Biochemist: How does an antibody grip a surface where hydrophobic side chains lie among charges and exposed backbone? Our target is the bacterial sulfur carrier protein ThiS.

Target: MRVKINDTETVFTGETLFELIKSQGLANRTGLAVAVNEIVISRAEWQFHALKEGDEILIIVPAQGG

Starting Fv: VH: QVQLLQGGAGLLKPSETLSLTCAVYGGSISDYFWSWIRQPPGKGLEWIGEISSRGNTKYNPSLESRISISVDTSKNQVFLRVRFVTAADTAVYFCSGDGILEDDDELLDIWGQGTMVTVSS VL: DIVMTQSPLSLPVTPGEPASISCRSSQSVQSLFGPNLLVWYLQKPGQAPHLLIYLASNRASGVPGRFSGSGSGTDFTLKISRVEVEDVGVYYCMQTLKSPKTFGQGTKLEIK

Backbone model:
Amino acid sequence: MRVKINDTETVFTGETLFELIKSQGLANRTGLAVAVNEIVISRAEWQFHALKEGDEILIIVPAQGG
Amino acid sequence: QVQLLQGGAGLLKPSETLSLTCAVYGGSISDYFWSWIRQPPGKGLEWIGEISSRGNTKYNPSLESRISISVDTSKNQVFLRVRFVTAADTAVYFCSGDGILEDDDELLDIWGQGTMVTVSS
Amino acid sequence: DIVMTQSPLSLPVTPGEPASISCRSSQSVQSLFGPNLLVWYLQKPGQAPHLLIYLASNRASGVPGRFSGSGSGTDFTLKISRVEVEDVGVYYCMQTLKSPKTFGQGTKLEIK
């Protein structure tokens, strides 16, 4: 399916929001804020949230010091 | 401690269906993504495919028409089927688990012991 | 498919000496958010592979500090600062960014 992640069109080959987050190397990252179509989805719900064609995902990653 | 026990080794004839089982002990099948990987004798590793905790599958396109991966939550088992086998399917087959726990402080990486499958020429 | 190319394919070492293994990908394995979806496995003789390094540079639990991973994008290195006899086996890199997931050819580390 095709989705947008932070405004970048991405081909996703999975089902759930958790799978998408894991595919980006973020599964073990704490402090993420994630929304799908402007609705915030809590970490506990990522594994239950099915994505669909055209979904717009926003992932906010905590700042990292350099 | 989660452990994986693989069933059976076998000699198959060309065109038969390979069926492998991976039994999960000490944990729930729903907590992991499951993969199958194979290794021909003396050769490298090849990813066959995976199944998510919710039953979504991804397959290596080179094998996609001939394989299926499935789970049986009531038996706590993961399965691989490979149809129409040839000598090229001779390999050790591994099942592998990857953790999906909500609050995962460590990556979980669990492998079965491997099952040798030989397809006669 | 993303092709993973390791070098060298055979690596004889003397115990106590350093070792270095290169892994290159035909496409970037870096996610949109920065992490590199690159893992390193060791397969000791007669065993299943086990995880050494994930996300290019993070040591898995229980992996000795002499192992380190580095690199970004398409170019990655596994280093062993001082090889021990128990380190013998075949080392594989694998990318997990795109399906199908793909392994390098393996690097056989041996004691000379």

Structural biologist: These structures and outcomes are predictions, so experiments might disagree. Numbering runs sequentially along each chain, and each step mutates the best design so far, the incumbent.

Biochemist: Heavy-chain N56 touches target E15, and heavy-chain D98 salt-bridges target K22. Light-chain F33 nestles among target I5, N6, Q24, L26, I59 and V61. Is binding lost with heavy-chain N56R and D98E plus light-chain F33W?

Structural biologist: Yes, predicted binding declines sharply, leaving no reliable pose. Tryptophan may overfill that largely hydrophobic patch, though its effect isn't isolated.

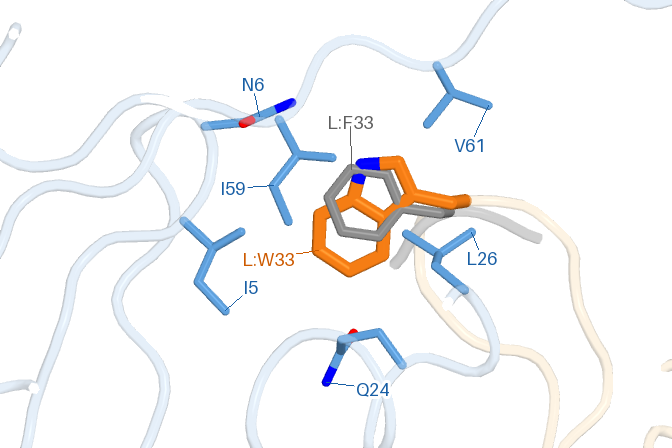
Light-chain F33W near target I5, L26 and V61, with the old side chain gray, the new orange and target residues blue. Here and below, any dashes link polar atoms that lie close in one sampled model; the text goes by what most predictions agree on, which may be fewer bonds.

Biochemist: Light-chain L55 grazes target G25, while light-chain S99 has no lasting partner. Would a variant with light-chain L55I and S99N plus heavy-chain D98G lose grip?

Structural biologist: Yes, its modelled grip would loosen greatly, with no settled placement. Glycine removes the salt bridge and might make CDR-H3 floppier.

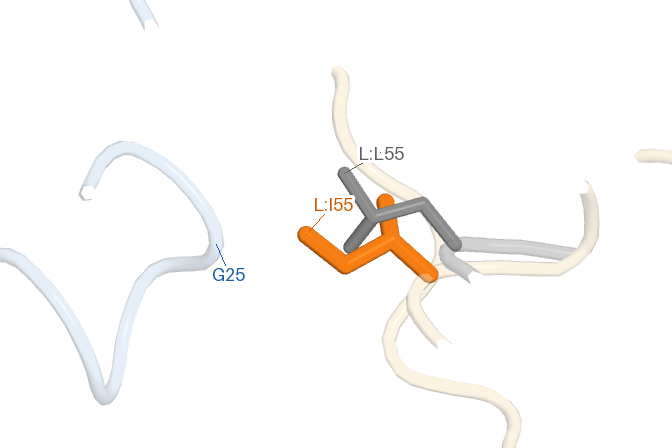
Light-chain L55I beside target G25.

Biochemist: Heavy-chain F33 rests against target F18, E19 and K22; heavy-chain D104 brushes target N28. What do heavy-chain F33L and D104V plus light-chain F33L and L55H do to binding?

Structural biologist: Predicted binding becomes much weaker and the pose uncertain. Two broad aromatic contacts are probably hard to replace with leucines.

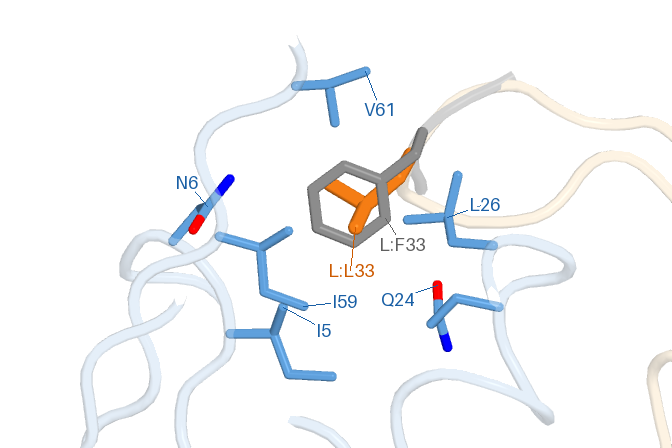
Light-chain F33L among target I5, L26 and I59.

Biochemist: Heavy-chain E102 skims target R43, and light-chain L37 lies against target G25. Is binding lost with heavy-chain E102D plus light-chain L37Q and S99L?

Structural biologist: Yes, computed binding falls steeply, without a dependable structure. Polar glutamine may cover the target's glycine less well.

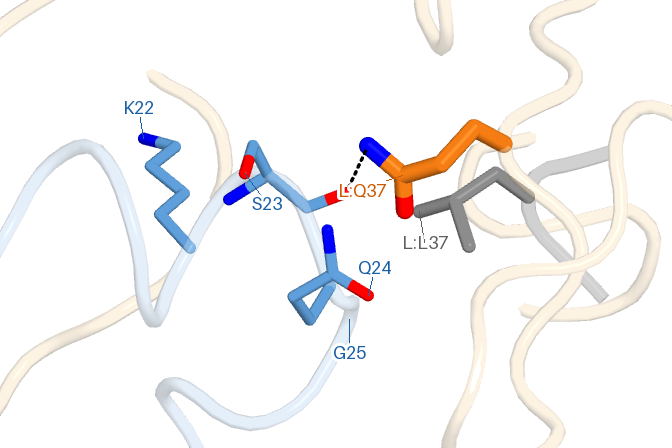
Light-chain L37Q near target K22 through G25.

Biochemist: Heavy-chain K58 touches target T13; light-chain S31 hydrogen-bonds to target Q24's backbone. Would heavy-chain N56R and K58R plus light-chain S31D and L37F loosen the grip?

Structural biologist: Yes, greatly, and the prediction finds no convincing pose. One possible reason is that aspartate cannot donate a hydrogen bond as serine can.

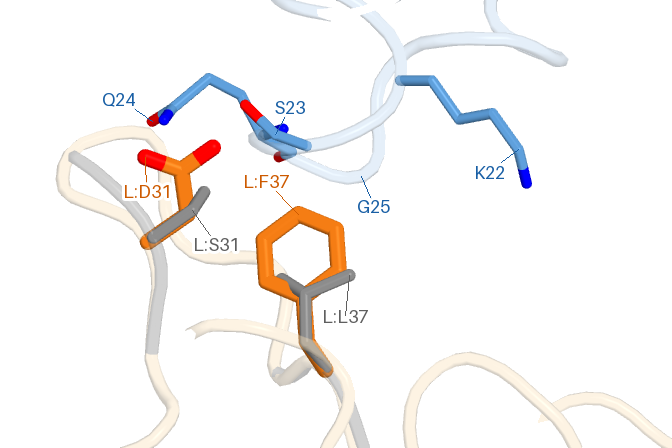
Light-chain L37F and S31D, overlaid on the earlier pose, near target Q24 and G25.

Biochemist: Light-chain L32 contacts target I5 and T8, its backbone hydrogen-bonding to target Q24. Light-chain L97 grazes target S23. What follows from light-chain L32Q, F33E and L97F?

Structural biologist: Binding is expected to become far weaker, with the placement unresolved. Burying polar and charged groups against hydrophobic residues is probably costly.

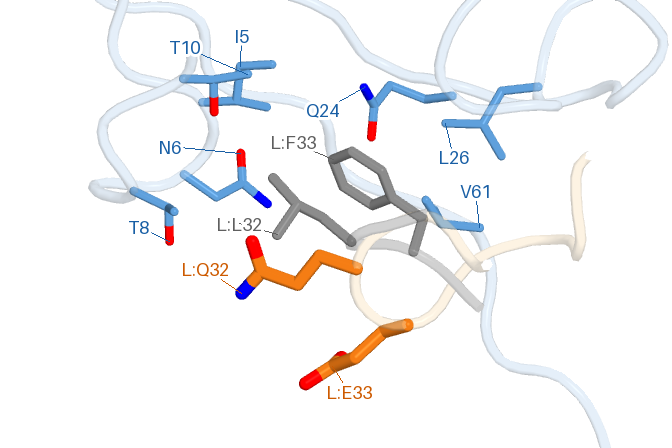
Light-chain F33E and L32Q, overlaid on the earlier pose, near target I5, T8 and L26.

Biochemist: Heavy-chain S52 just reaches target E19, and heavy-chain R54 leans on target T16. Is binding lost with heavy-chain S52Y, R54Y, D98Q and E102Q?

Structural biologist: No, predicted binding is roughly preserved, and the start remains the incumbent. Heavy-chain Y52 meets target F18 and E19, heavy-chain Y54 keeps target T16, and heavy-chain Q102 reaches target A27 and N28. The salt bridge to target K22 disappears, so it seems dispensable when other contacts compensate.

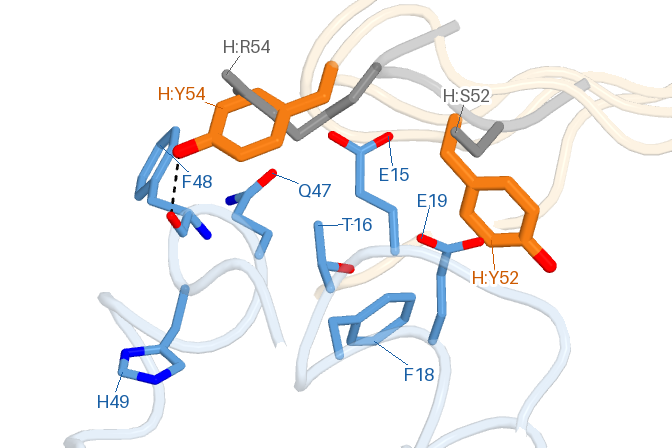
Heavy-chain R54Y and S52Y beside target T16, F18 and E19.

Biochemist: Heavy-chain I100 contacts target F18. Would a variant with heavy-chain I100V plus light-chain F33Y and L55G lose grip?

Structural biologist: Yes, its computed grip would loosen severely, with no trustworthy pose. Tyrosine's hydroxyl may suit the hydrophobic patch poorly, though the other mutations could contribute.

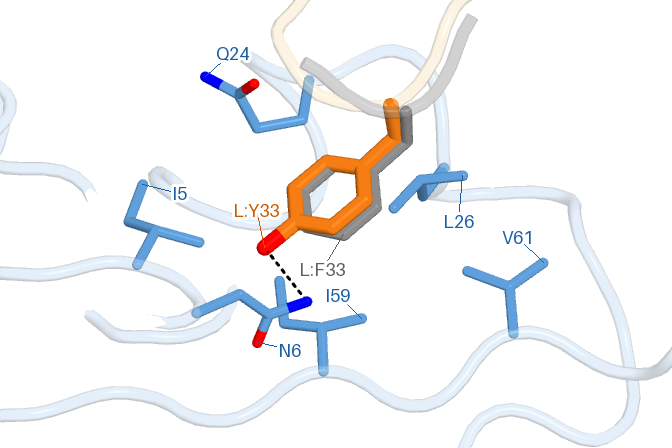
Light-chain F33Y among target I5, L26 and V61.

Biochemist: Heavy-chain L107 brushes target N28. How do heavy-chain D98Y and L107R plus light-chain S31Y and L97G affect binding?

Structural biologist: It becomes much weaker in the prediction, and no clear arrangement emerges. Tyrosine might crowd the space serine occupies beside target Q24.

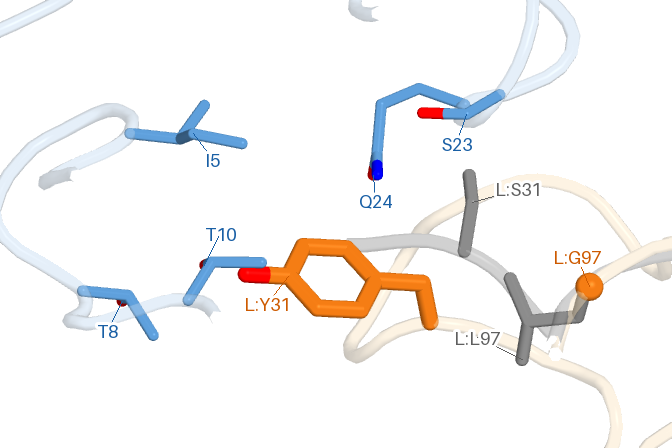
Light-chain S31Y and L97G, overlaid on the earlier pose, near target S23 and Q24.

Biochemist: Is binding lost with heavy-chain F33E plus light-chain F33L and L37D, replacing both interface phenylalanines and the leucine over target G25?

Structural biologist: Yes, modelled binding drops heavily, without a credible pose. Hydrophobic packing probably suffers, and target E19 may repel the new glutamate.

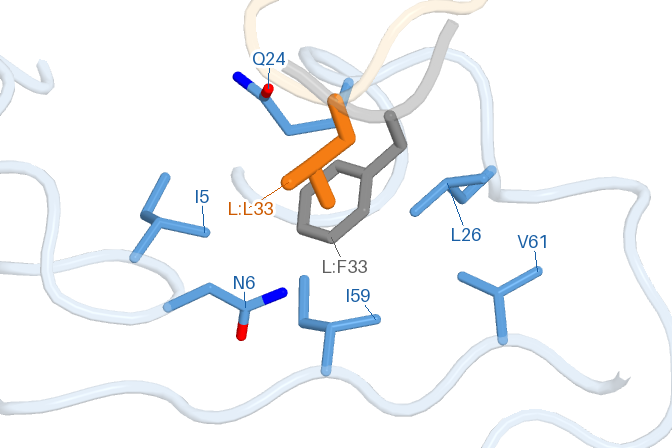
Light-chain F33L near target L26, I59 and V61.

Biochemist: Would heavy-chain D105L and L108I plus light-chain S99D loosen the grip? None of the old residues steadily touches the target.

Structural biologist: No, the predicted grip would tighten, making this the incumbent. Heavy-chain L105 in CDR-H3 lies against target N28, T30 and R43, plausibly because leucine sheds water more easily than aspartate. Heavy-chain I108 has no steady partner, light-chain D99 grazes target T13, and heavy-chain I100 trades target F18 for A27. The leucine is the likeliest contributor, but isn't tested alone.

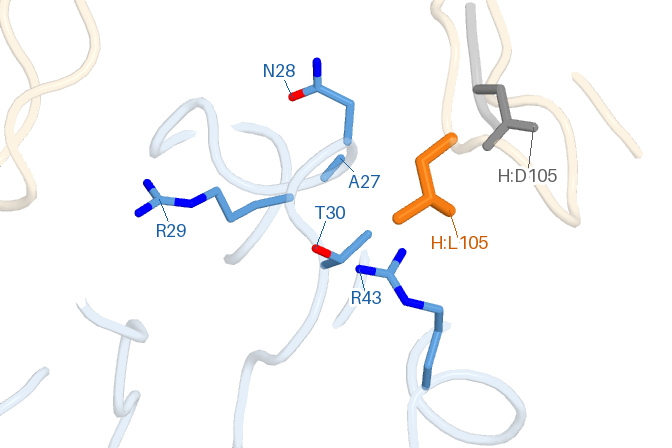
Heavy-chain D105L beside target N28, T30 and R43.

Biochemist: Light-chain P35 sits on target G25, heavy-chain N56 still touches target E15, and heavy-chain D104 now lacks a partner. What do heavy-chain N56H and D104N plus light-chain P35N do?

Structural biologist: Computed binding becomes stronger, and all three carry forward. Light-chain N35 keeps proline's contact and hydrogen-bonds to target Q24's backbone, which may explain the gain. Heavy-chain H56 retains target E15, heavy-chain N104 stays unengaged, and light-chain Y54 gains a hydrogen bond to target N28.

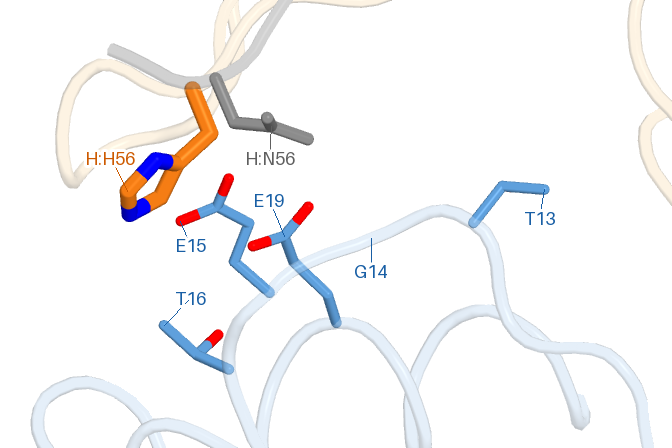
Heavy-chain N56H near target G14 and E15.

Biochemist: Heavy-chain I100 now contacts target A27 and N28. Is binding lost with heavy-chain I100V, N104D and I108L plus light-chain N35P?

Structural biologist: Yes, predicted binding declines, so the incumbent stays. Light-chain D99 gains a hydrogen bond to target T13, but those from light-chain N35 and Y54 vanish. That supports a role for the asparagine, whose amide offers a donor that proline lacks.

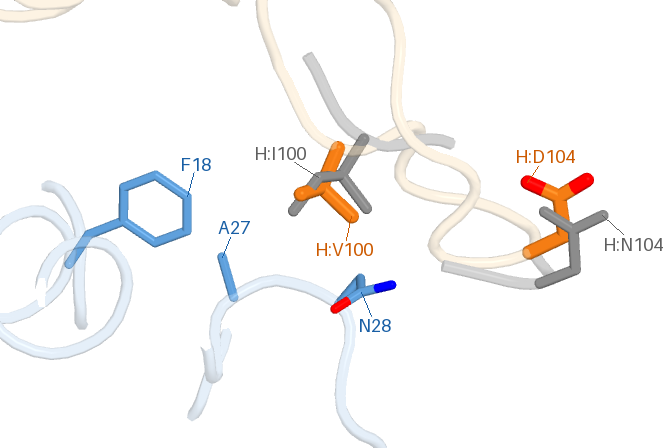
Heavy-chain I100V and N104D near target F18, A27 and N28.

Biochemist: Heavy-chain L107 now rests on target N28; heavy-chain Y32 and light-chain K101 lack steady contacts. Would heavy-chain Y32F, I100V and L107P plus light-chain K101Y loosen the grip?

Structural biologist: No, the modelled grip would tighten, giving a new incumbent. Heavy-chain V100 keeps target A27, and heavy-chain P107 only skims target N28. Heavy-chain R54 gains a possibly helpful salt bridge to target E15. Yet heavy-chain E50 approaches like-charged target E19, heavy-chain F33 leaves target K22, and light-chain Y54 loses its hydrogen bond. The contacts don't fully explain this gain.

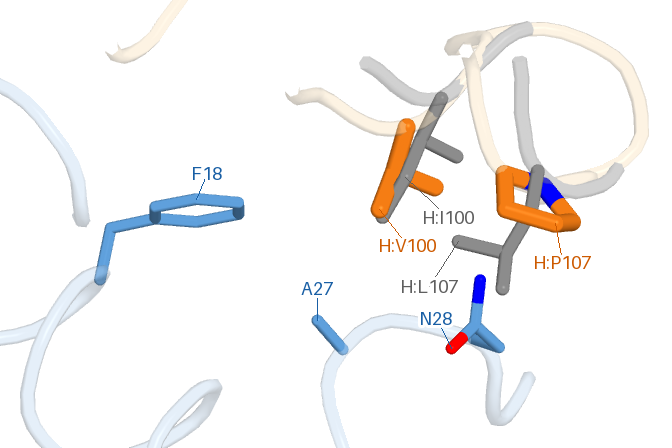
Heavy-chain I100V and L107P near target A27 and N28.

Biochemist: Heavy-chain L105 now contacts target N28, R29, T30 and R43, its backbone hydrogen-bonding to that asparagine. What follows from heavy-chain L105E plus light-chain F33V and L37Y?

Structural biologist: Expected binding becomes far weaker, with no secure pose. Three hydrophobic contacts change together, and valine may underfill the phenylalanine's patch.

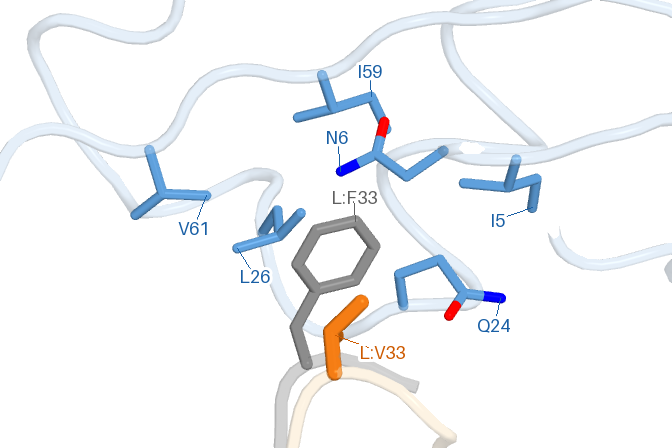
Light-chain F33V, overlaid on the earlier pose, among target I5, L26 and V61.

Biochemist: Is binding lost with heavy-chain K58V and L105T plus light-chain S31L, where the old residues touch target T13, N28 and Q24 respectively?

Structural biologist: Yes, predicted binding plunges and the placement is doubtful. Threonine offers less hydrophobic surface, and leucine lacks serine's hydroxyl; either could matter.

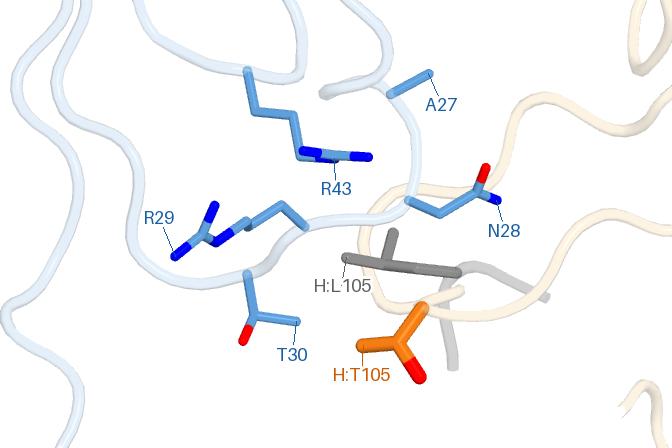
Heavy-chain L105T beside target N28, T30 and R43.

Biochemist: Heavy-chain F33 retains target F18 and E19, heavy-chain S53 grazes target Q47, and light-chain D99 hydrogen-bonds to target T13. Would heavy-chain F33I and S53G plus light-chain L37D and D99L loosen the grip?

Structural biologist: Yes, the computed grip would loosen drastically, leaving the pose undefined. Losing a ring and a hydrogen bond while placing charge by target G25 could all contribute.

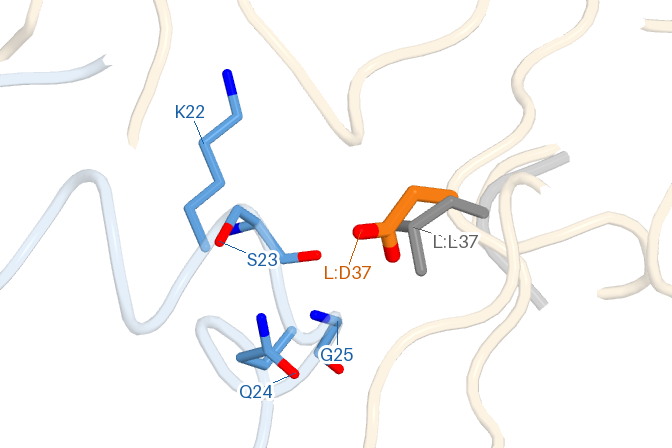
Light-chain L37D near target K22 through G25.

Biochemist: Heavy-chain S52 brushes target E15 and E19, while heavy-chain K58 still touches target T13. How do heavy-chain S52A, S53D and K58F affect binding?

Structural biologist: Predicted binding becomes much weaker, and the pose shifts. Heavy-chain A52 meets target F18, heavy-chain D53 salt-bridges target R43, and heavy-chain F58 contacts target F18 and K22. Heavy-chain R54 loses its packing against target E15. Attractive new contacts apparently don't make up for the displacement.

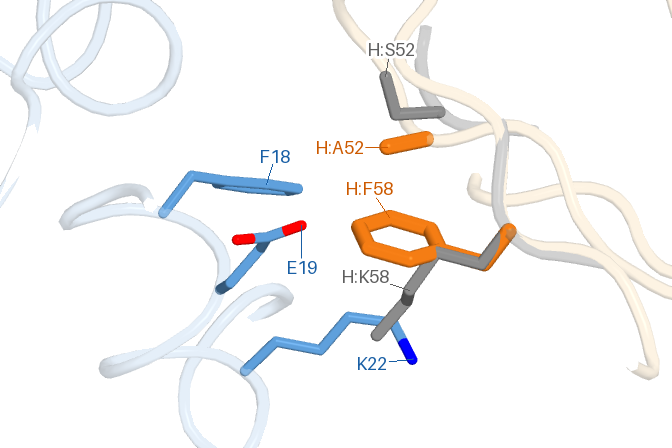
Heavy-chain K58F and S52A near target F18, E19 and K22, with the old binder overlaid on the new pose.

Biochemist: Which design comes out best?

Structural biologist: The incumbent, predicted to bind far better than the start. It carries heavy-chain Y32F, N56H, I100V, D104N, D105L, L107P and L108I, plus light-chain P35N, S99D and K101Y.

Final Fv: VH: QVQLLQGGAGLLKPSETLSLTCAVYGGSISDFFWSWIRQPPGKGLEWIGEISSRGHTKYNPSLESRISISVDTSKNQVFLRVRFVTAADTAVYFCSGDGVLEDNLEPIDIWGQGTMVTVSS VL: DIVMTQSPLSLPVTPGEPASISCRSSQSVQSLFGNNLLVWYLQKPGQAPHLLIYLASNRASGVPGRFSGSGSGTDFTLKISRVEVEDVGVYYCMQTLKDPYTFGQGTKLEIK

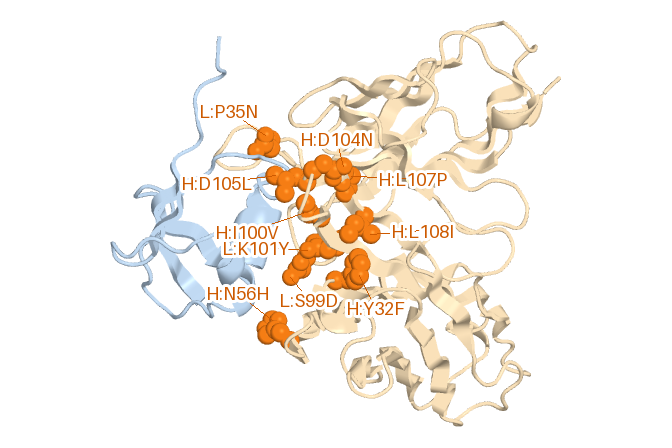
The final complex, with the target pale blue, the binder pale orange and side chains differing from the start as orange spheres.

Biochemist: So what does this target want?

Structural biologist: The predictions favor hydrophobic anchors edged with hydrogen bonds. In CDR-L1, light-chain L32 and F33 cover the patch around target I5, light-chain L37 covers target G25, and small, polar light-chain S31 and N35 engage the neighboring target backbone. Heavy-chain F33 supplies a ring against target F18, and heavy-chain L105 an aliphatic side chain by target N28 and R43. Heavy-chain R54 and D98 complement target E15 and K22, though the latter pairing appears replaceable.

They disfavor resizing those anchors or making them polar, putting bulk or charge at light-chain S31, and CDR-H2 combinations that shift the pose. Because the mutations come in groups, each single-position preference remains an inference.